Q: The target is a GreA/GreB family elongation factor from Reinekea, possibly just one domain of it: MNNPEITISSYDFDLISDLLDKMKSTEELEKLSAELDRANVVALKDLPGNIVAINSTVSFIIETTQKAFTYKLVTPKPKLEDGGLSIMSPIGSAIIGLSEGQTIEWPMSKGETVTVKITNVNHAERAQKLA

The starting design is a 74-residue minibinder: PEGETDEERDERVARRKEERRRERGGEAGSLEPNLLRTVELFNLTEDQLVALMLRPVTSYEQMLAEARKIVAAQ

Predicted starting complex, target first:
């Protein structure tokens, strides 16, 4: 499966790298590690506003059902707050660094797929940090 | 870090990528075989798979545990 290059801030790159350095290697974590290896890393101030980042609020739909979800992308915490989506989740790790309009697919049995489409990215907390 | 030039950032990033690549033993394999195995093992519906994919999982054992909880909750 071809995965597109992602664009992430150097802040997010360092944060995810620090998390991975503290964890035992698993197949699940190796996928995220490989994405970091391919990532286009930019300064935080240069990250486009439509790119999924840690602490951004992301909306997406499941294309088959049109069911909509909105979450804040967060680092793992012992207690996940309501409305938070961990970057260690399959969806969270797959969407970081992607832009509005992009899709990701996961295979299901019997040749079916689940397709997620990113519909909106909001960086309100990024704007606060730059102020 | 603040005050870092573009060149310093690029060098730091490249160094960290190389360090992690060496610890991983080279080129990463990739794919989501464990997620598909879990779908097949539990016969997950699309809604159950989406619920699983929203959970923080870092290992196959954790993935199976979360899938088990999802199926039990009905």
């Amino acid at each position: 499966m071809n995965n597109p290059e992602i664009t992430i801030s150097s802040y997010d790159f360092d944060l995810i790298s620090d998390l991975l350095d503290k964890m035992k290697s698993t197949e699940e974590l190796e996928k995220l590690s490989a994405e970091l290896d391919r990532a286009n890393v930019v300064a935080l101030k240069d990250l486009p506003g439509n790119i999924v980042a840690i602490n951004s609020t992301v909306s997406f739909i499941i294309e088959t059902t049109q069911k909509a979800f909105t979450y804040k992308l967060v680092t793992p915490k012992p207690k996940l707050e309501d409305g938070g989506l961990s970057i260690m989740s399959p969806i969270g790790s797959a969407i970081i660094g992607l832009s509005e309009g992009q899709t990701i697919e996961w295979p299901m049995s019997k040749g079916e797929t689940v397709t997620v489409k990113i519909t909106n990215v909001n960086h309100a907390e990024r704007a606060q940090k730059l102020a | 870090p603040e005050g870092e030039t573009d060149e310093e950032r690029d060098e730091r990033v490249a160094r960290r990528k190389e360090e992690r690549r060496r610890e991983r033993g080279g080129e990463a394999g990739s794919l989501e075989p464990n997620l598909l195995r879990t779908v097949e093992l539990f016969n997950l519906t699309e809604d159950q798979l989406v619920a699983l994919m929203l959970r923080p999982v870092t290992s196959y054992e954790q993935m199976l545990a979360e899938a088990r909880k999802i199926v039990a909750a009905q």

How does it sit?

A: Binder helix 1 lies along target F13 and the acidic D14, D18, D21 and D37. Helices 2 and 3 cover a nonpolar patch including target F69, Y71, L85, P90, I91, W106 and M108. All complexes here are computer models, and every binding outcome is a prediction drawn from them. Each mutant is compared with the working design, initially this one.

Q: Is binding worse or better with binder substitutions R24F and L35P?

A: Far worse, by prediction. Phenylalanine at 24 rests against target L29 and E30 but gives up arginine's hydrogen bond to S33 and salt bridge to D37. Binder P35 still touches target W106, though proline may distort helix 2, whose N34 loses its hydrogen bonds to the target.

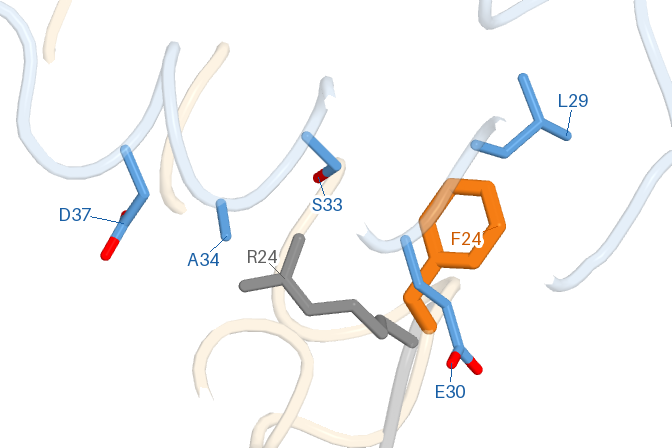
R24F near target S33 and D37, with the old side chain gray, the new one orange and target residues blue. These views use one predicted model apiece and draw its polar contacts as dashes; the text follows the consensus of the predictions, so the two can differ.

Q: Is the E32D, R37Y mutant predicted to strengthen or weaken binding?

A: Neither; it stays about the same. The shorter aspartate loses the salt bridge to target K31 and the hydrogen bond to W106, apparently at little cost. Binder position 37 has no steady contact either way.

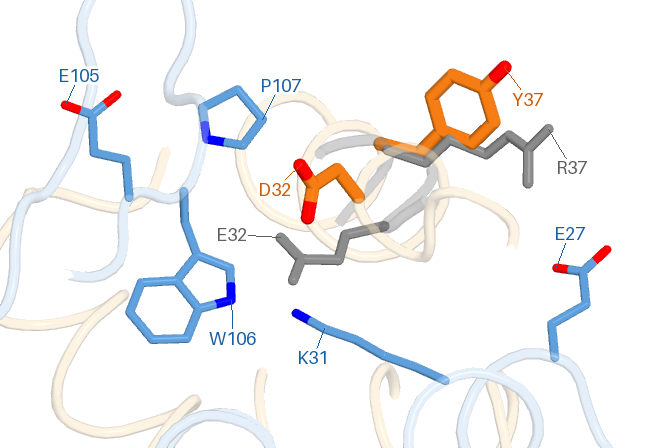
E32D and R37Y with target E27, K31 and W106.

Q: Is E32A with Y60K deleterious?

A: No, it is predicted to be neutral. Alanine drops binder position 32's contacts altogether, and K60 loses a backbone hydrogen bond to target E28. Neither interaction seems essential here.

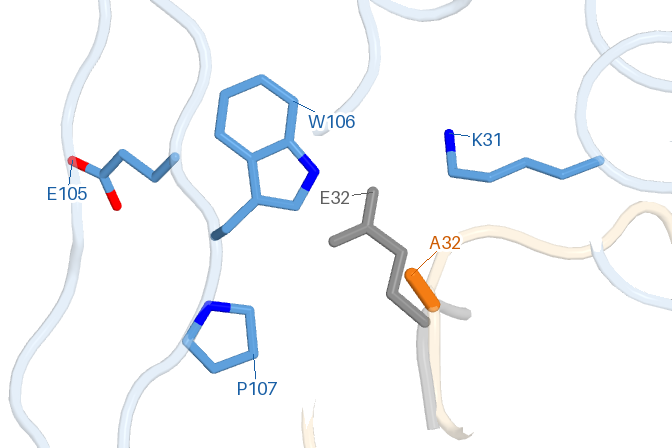
E32A beside target K31 and W106.

Q: True or false: R16F, L36T, E46D and S59Y together strengthen binding.

A: False; predicted binding weakens. Binder F16 keeps target F13 but cannot form salt bridges with D14, D18 and D21. Binder T36 leaves target P107 and M108, D46 trades a hydrogen bond to target T64 for a position near the like-charged E112, and Y59 makes only glancing contact. Several losses could contribute.

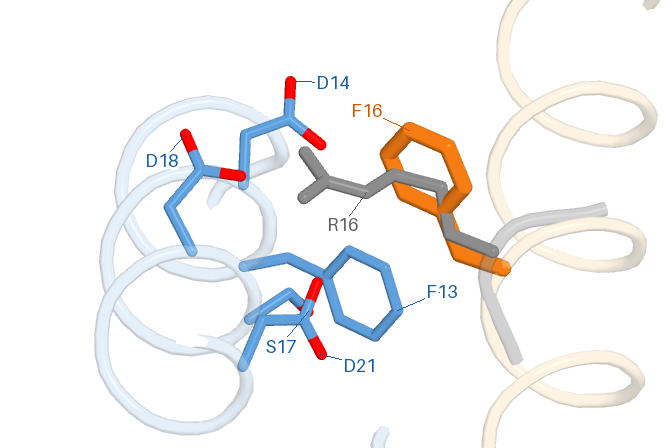
R16F among target F13, D14, D18 and D21.

Q: What is the expected outcome of R24Q and T58V?

A: Probably unchanged binding. Glutamine retains the hydrogen bond to target S33, and binder R21 takes over the salt bridge to D37, which may compensate. Valine, shaped like threonine, preserves the packing against target M23, L29 and M88.

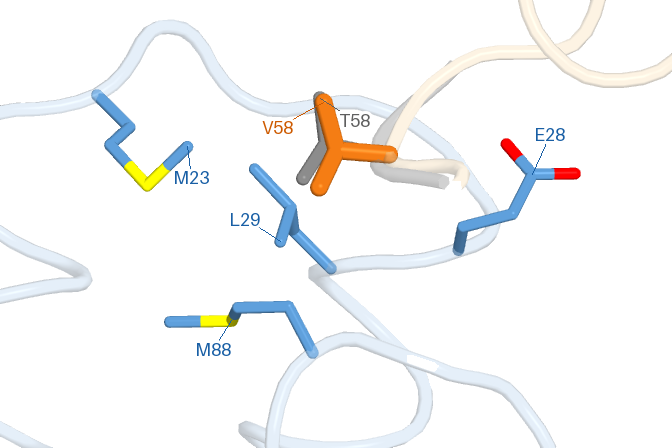
T58V with target M23, L29 and M88.

Q: Is binding worse or better with K17H and T58V?

A: Neither, in the models. Histidine keeps lysine's contact with target F13 and its hydrogen bonds to the backbone of D37 and A39, suggesting that a positive charge is optional here. Binder V58 again mimics threonine.

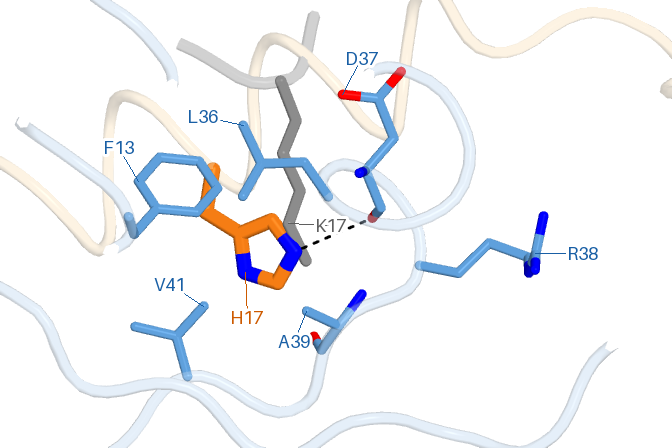
K17H near target F13, D37 and A39.

Q: Are R12K and R21I predicted to strengthen or weaken binding?

A: Neither; it holds about level. Lysine maintains the salt bridge to target D14, while isoleucine settles against target D37, which binder R21 only grazes. The working design is still the original.

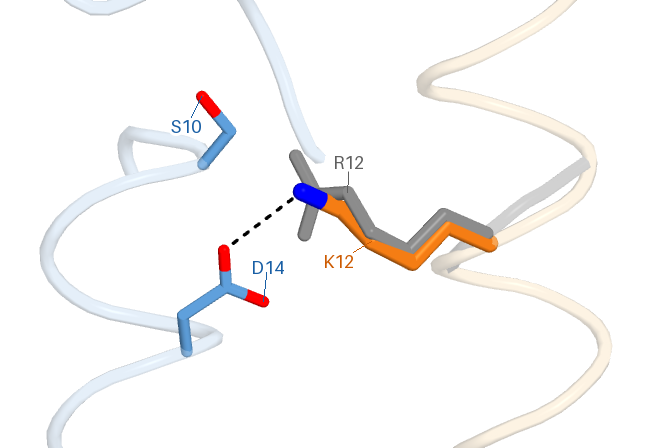
R12K with target S10 and D14.

Q: Is the R12F, K17F, A28N, L54N mutant deleterious?

A: Yes, severely so in the prediction. No reliable pose emerges, so its contacts are unknown. The phenylalanines remove partners for target D14 and the A39 backbone, and polar asparagine replaces a leucine nestled among target F69, Y71, L85 and I91. Binder N28 replaces a small contact with target A34. The blame cannot be divided.

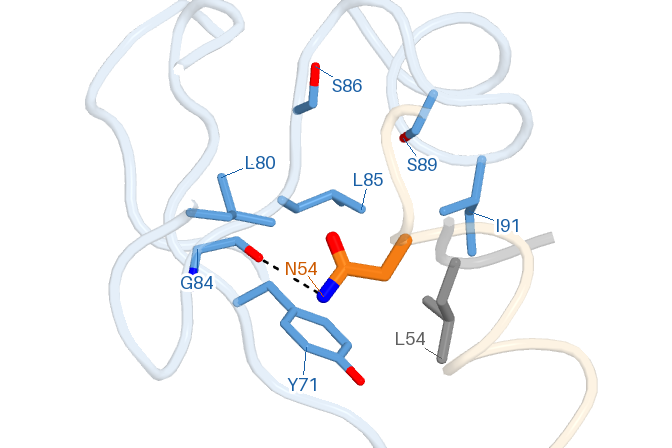
L54N with target Y71, L85 and I91.

Q: True or false: E23R, E27L, S30A and S59T strengthen binding.

A: True, predicted binding improves, and this becomes the working design. Arginine at 23 turns a like-charge encounter with target D21 into a salt bridge. Binder A30 gains a backbone hydrogen bond to target E27, and L31 now meets target E28, K31 and P90, while binder L27 and T59 only brush the surface. The charge reversal is a plausible cause, but it is not isolated.

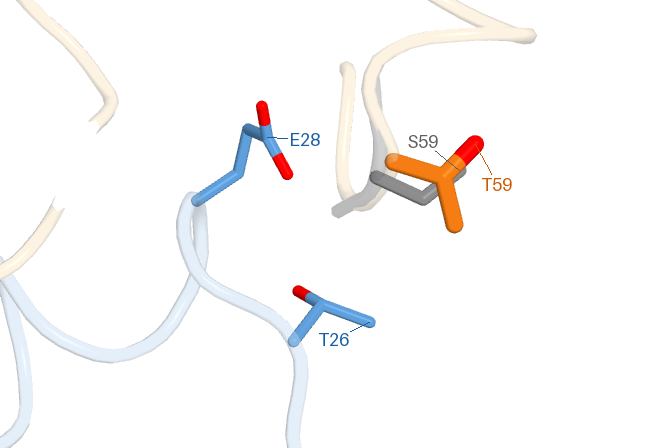
S59T beside target T26 and E28.

Q: What is the expected outcome of K17M, E32D, E46Q and T58I?

A: Probably greatly diminished binding. Binder M17 loses the hydrogen bond to the target's A39 backbone, D32 exchanges target K31 for the like-charged E28, and I58 loses target M23. Binder Q46 keeps its contacts, but R23's salt bridge disappears. Since E32D is tolerated in an earlier mutant, the combination or background may matter.

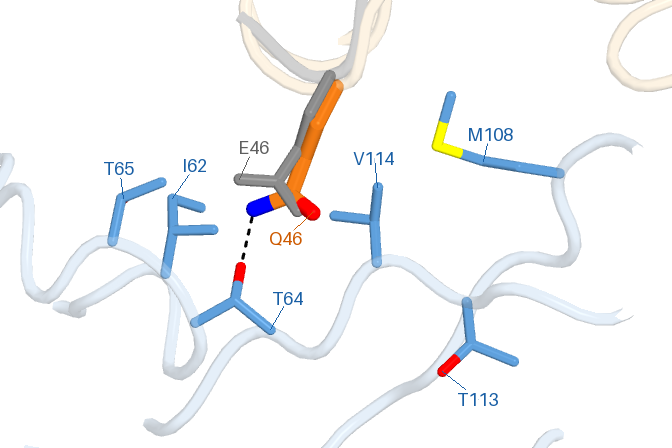
E46Q with target T64, M108 and V114.

Q: Is binding worse or better with A30R and M53L?

A: Worse, as modelled. Binder R30 loses alanine's hold on target E27, and neighboring L31 lets go of target E28 and P90. Leucine at 53 retains methionine's contacts with target P90, I91 and W106, so suspicion leans toward position 30, though a subtler misfit at 53 is possible.

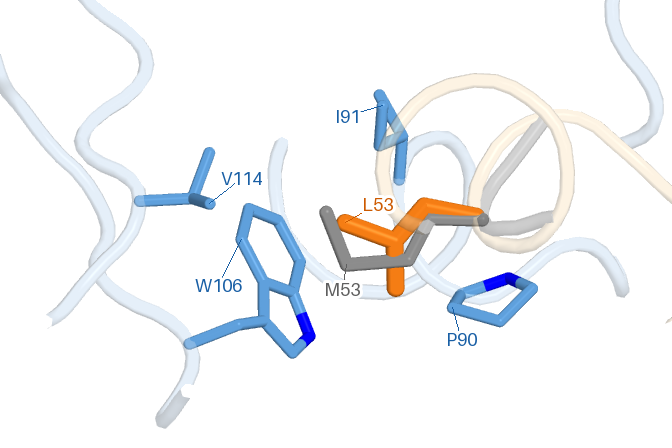
M53L against target P90, I91 and W106.

Q: Is the L36E, E46L, L54I, V57P mutant predicted to strengthen or weaken binding?

A: To weaken it greatly, leaving no trustworthy pose. It puts a charge where binder L36 meets target M108, removes the side chain that hydrogen-bonds to target T64, and reshapes the residues facing target I91 and P90. Any of these could spoil the fit.

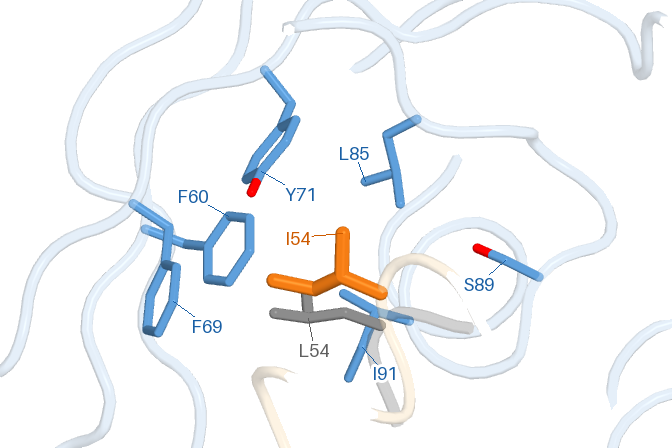
L54I with target F69, Y71, L85 and I91.

Q: Is L52A with L54F deleterious?

A: Yes, the predicted loss is large, again without a dependable pose. Binder L52 hardly reaches target P90, whereas L54 sits among several nonpolar target residues. With asparagine and isoleucine also appearing in poorly docked mutants, that pocket may need leucine's particular shape. L52A could also loosen the binder's own fold.

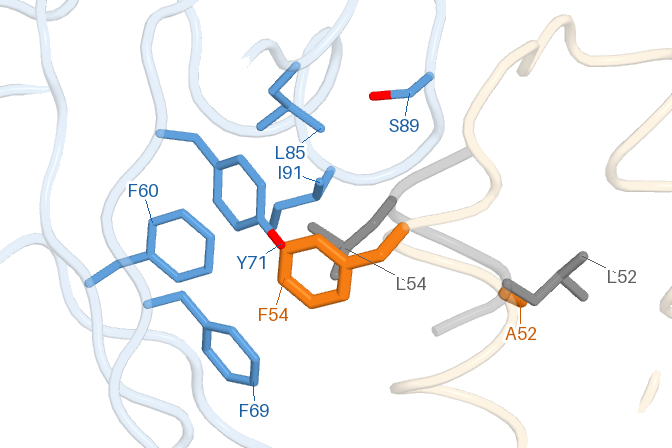
L54F and L52A with target F69, Y71, L85 and I91.

Q: True or false: R12I and R16H strengthen binding.

A: False; computed binding gets weaker. Binder I12 loses target D14, and H16 keeps F13 but none of the salt bridges to D14, D18 and D21. This acidic stretch appears to want long, positively charged partners.

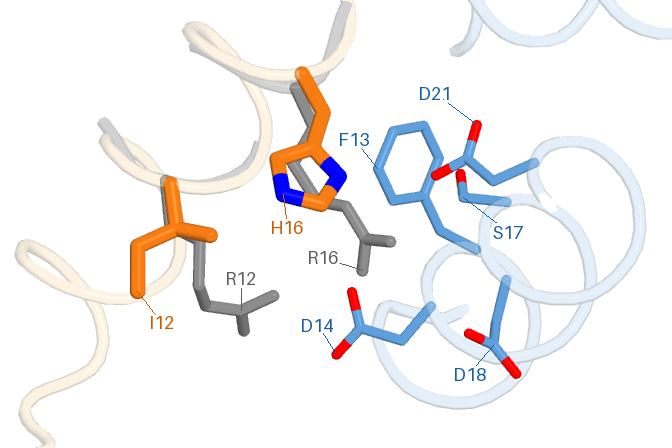
R16H and R12I near target D14, D18 and D21.

Q: What is the expected outcome of R20M and L64V?

A: Probably improved binding, and both are carried forward. Methionine gives up arginine's polar links to target S17 and D37 and packs against F13 and L36, while binder R21 pairs with D37. Binder position 64 has no steady target contact, so nonpolar packing at 20 is the likelier explanation.

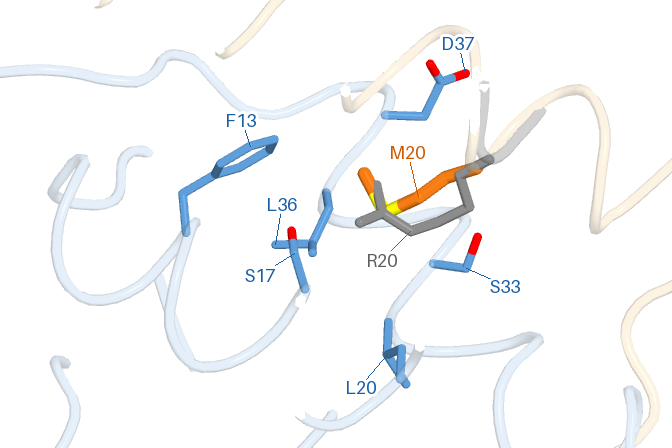
R20M among target F13, S17, L36 and D37.

Q: Is binding worse or better with V13Y and A28P?

A: Far worse, by prediction. Tyrosine keeps valine's contacts with target F13 and V41 and adds hydrogen bonds to S10 and D14, while proline loses only a faint contact with target E30. The contacts don't explain the drop; crowding by the ring or a stiffened binder loop might.

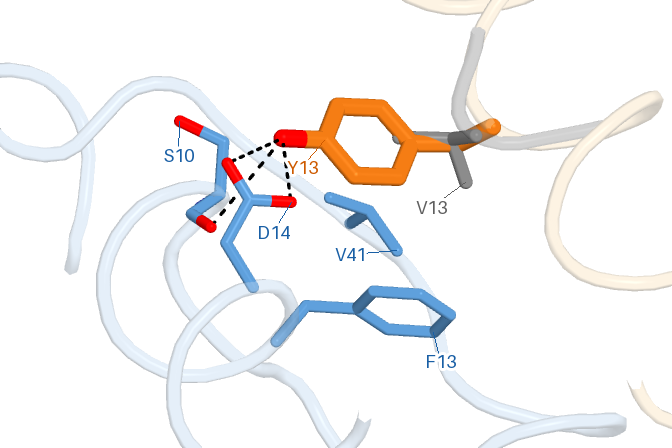
V13Y with target S10, F13, D14 and V41.

Q: Are E19A and P33E predicted to strengthen or weaken binding?

A: To strengthen it, so both join the working design. Neither position steadily touches the target, yet binder R16, E32 and L35 regain target D14, K31 and W106, respectively. The effect is presumably indirect: alanine favors helices, and replacing proline may let helix 2 settle differently.

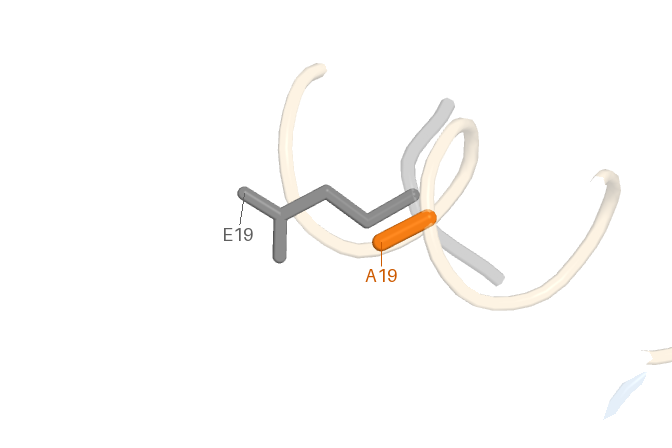
E19A, with no target residue close enough to be drawn.

Q: Is R16K with E32I deleterious?

A: Yes, strongly so in the models. Lysine keeps the salt bridges to target D14 and D18 but loses D21 and S17. Isoleucine swaps the salt bridge to target K31 for contact with P107. Earlier tolerance at binder position 32 suggests that arginine's broad reach at 16 matters, although a branched residue could also disturb helix 2.

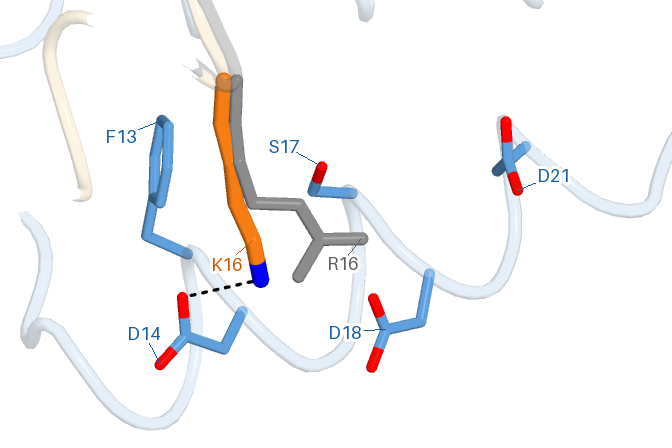
R16K near target D14, S17, D18 and D21.

Q: True or false: R9M and L35V strengthen binding.

A: False; predicted binding gets much weaker. Binder M9 adds contacts with target V42 and A43, but the shorter V35 loses target P90 and W106. Like proline, valine suits a helix less well than leucine, which may help explain both mutants at this position.

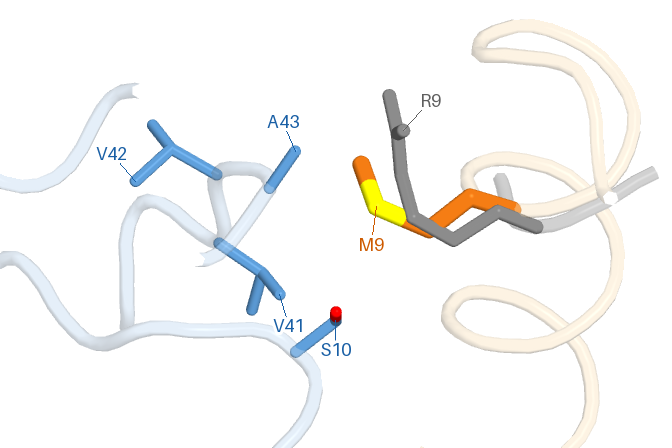
R9M with target S10, V42 and A43.

Q: Which design comes out best overall?

A: The one carrying E19A, R20M, E23R, E27L, S30A, P33E, S59T and L64V. It is predicted to bind far better than the start, with a confidently modelled interface: PEGETDEERDERVARRKEAMRRRRGGLAGALEENLLRTVELFNLTEDQLVALMLRPVTTYEQMVAEARKIVAAQ

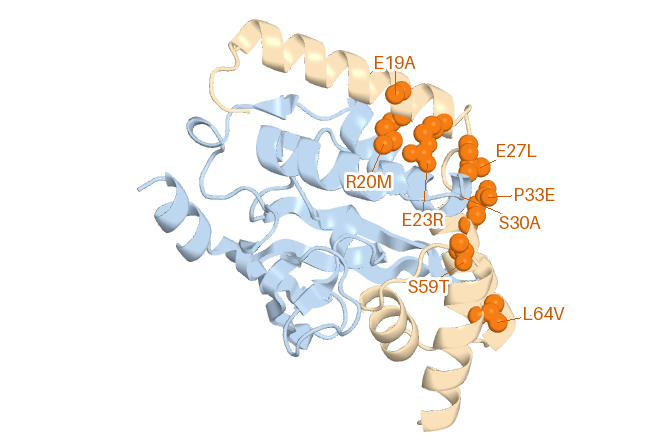
The final complex, with the target pale blue, the binder pale orange and side chains that differ from the start as orange spheres.

Q: What does this target want from a binder?

A: The predictions favor positive charge facing its acidic residues: arginine or lysine at binder position 12 for target D14, arginine at 16 for D14, D18 and D21, arginine at 23 for D21, and arginine at 21 or 24 for D37. Alongside these, they favor valine at binder position 13, methionine at 20, and hydrogen-bond donors at 17 and 24.

The target's nonpolar patch appears to want closely fitted side chains: binder L35 and M53 at target P90 and W106, binder L36 at target M108, and binder L54 among target F69, Y71, L85 and I91.

The models argue against uncharged residues at binder position 16, an acid facing target D21, extra bulk at binder positions 13 and 30, and replacing either L35 or L54. Because substitutions always come in groups, these preferences for single positions remain inferences.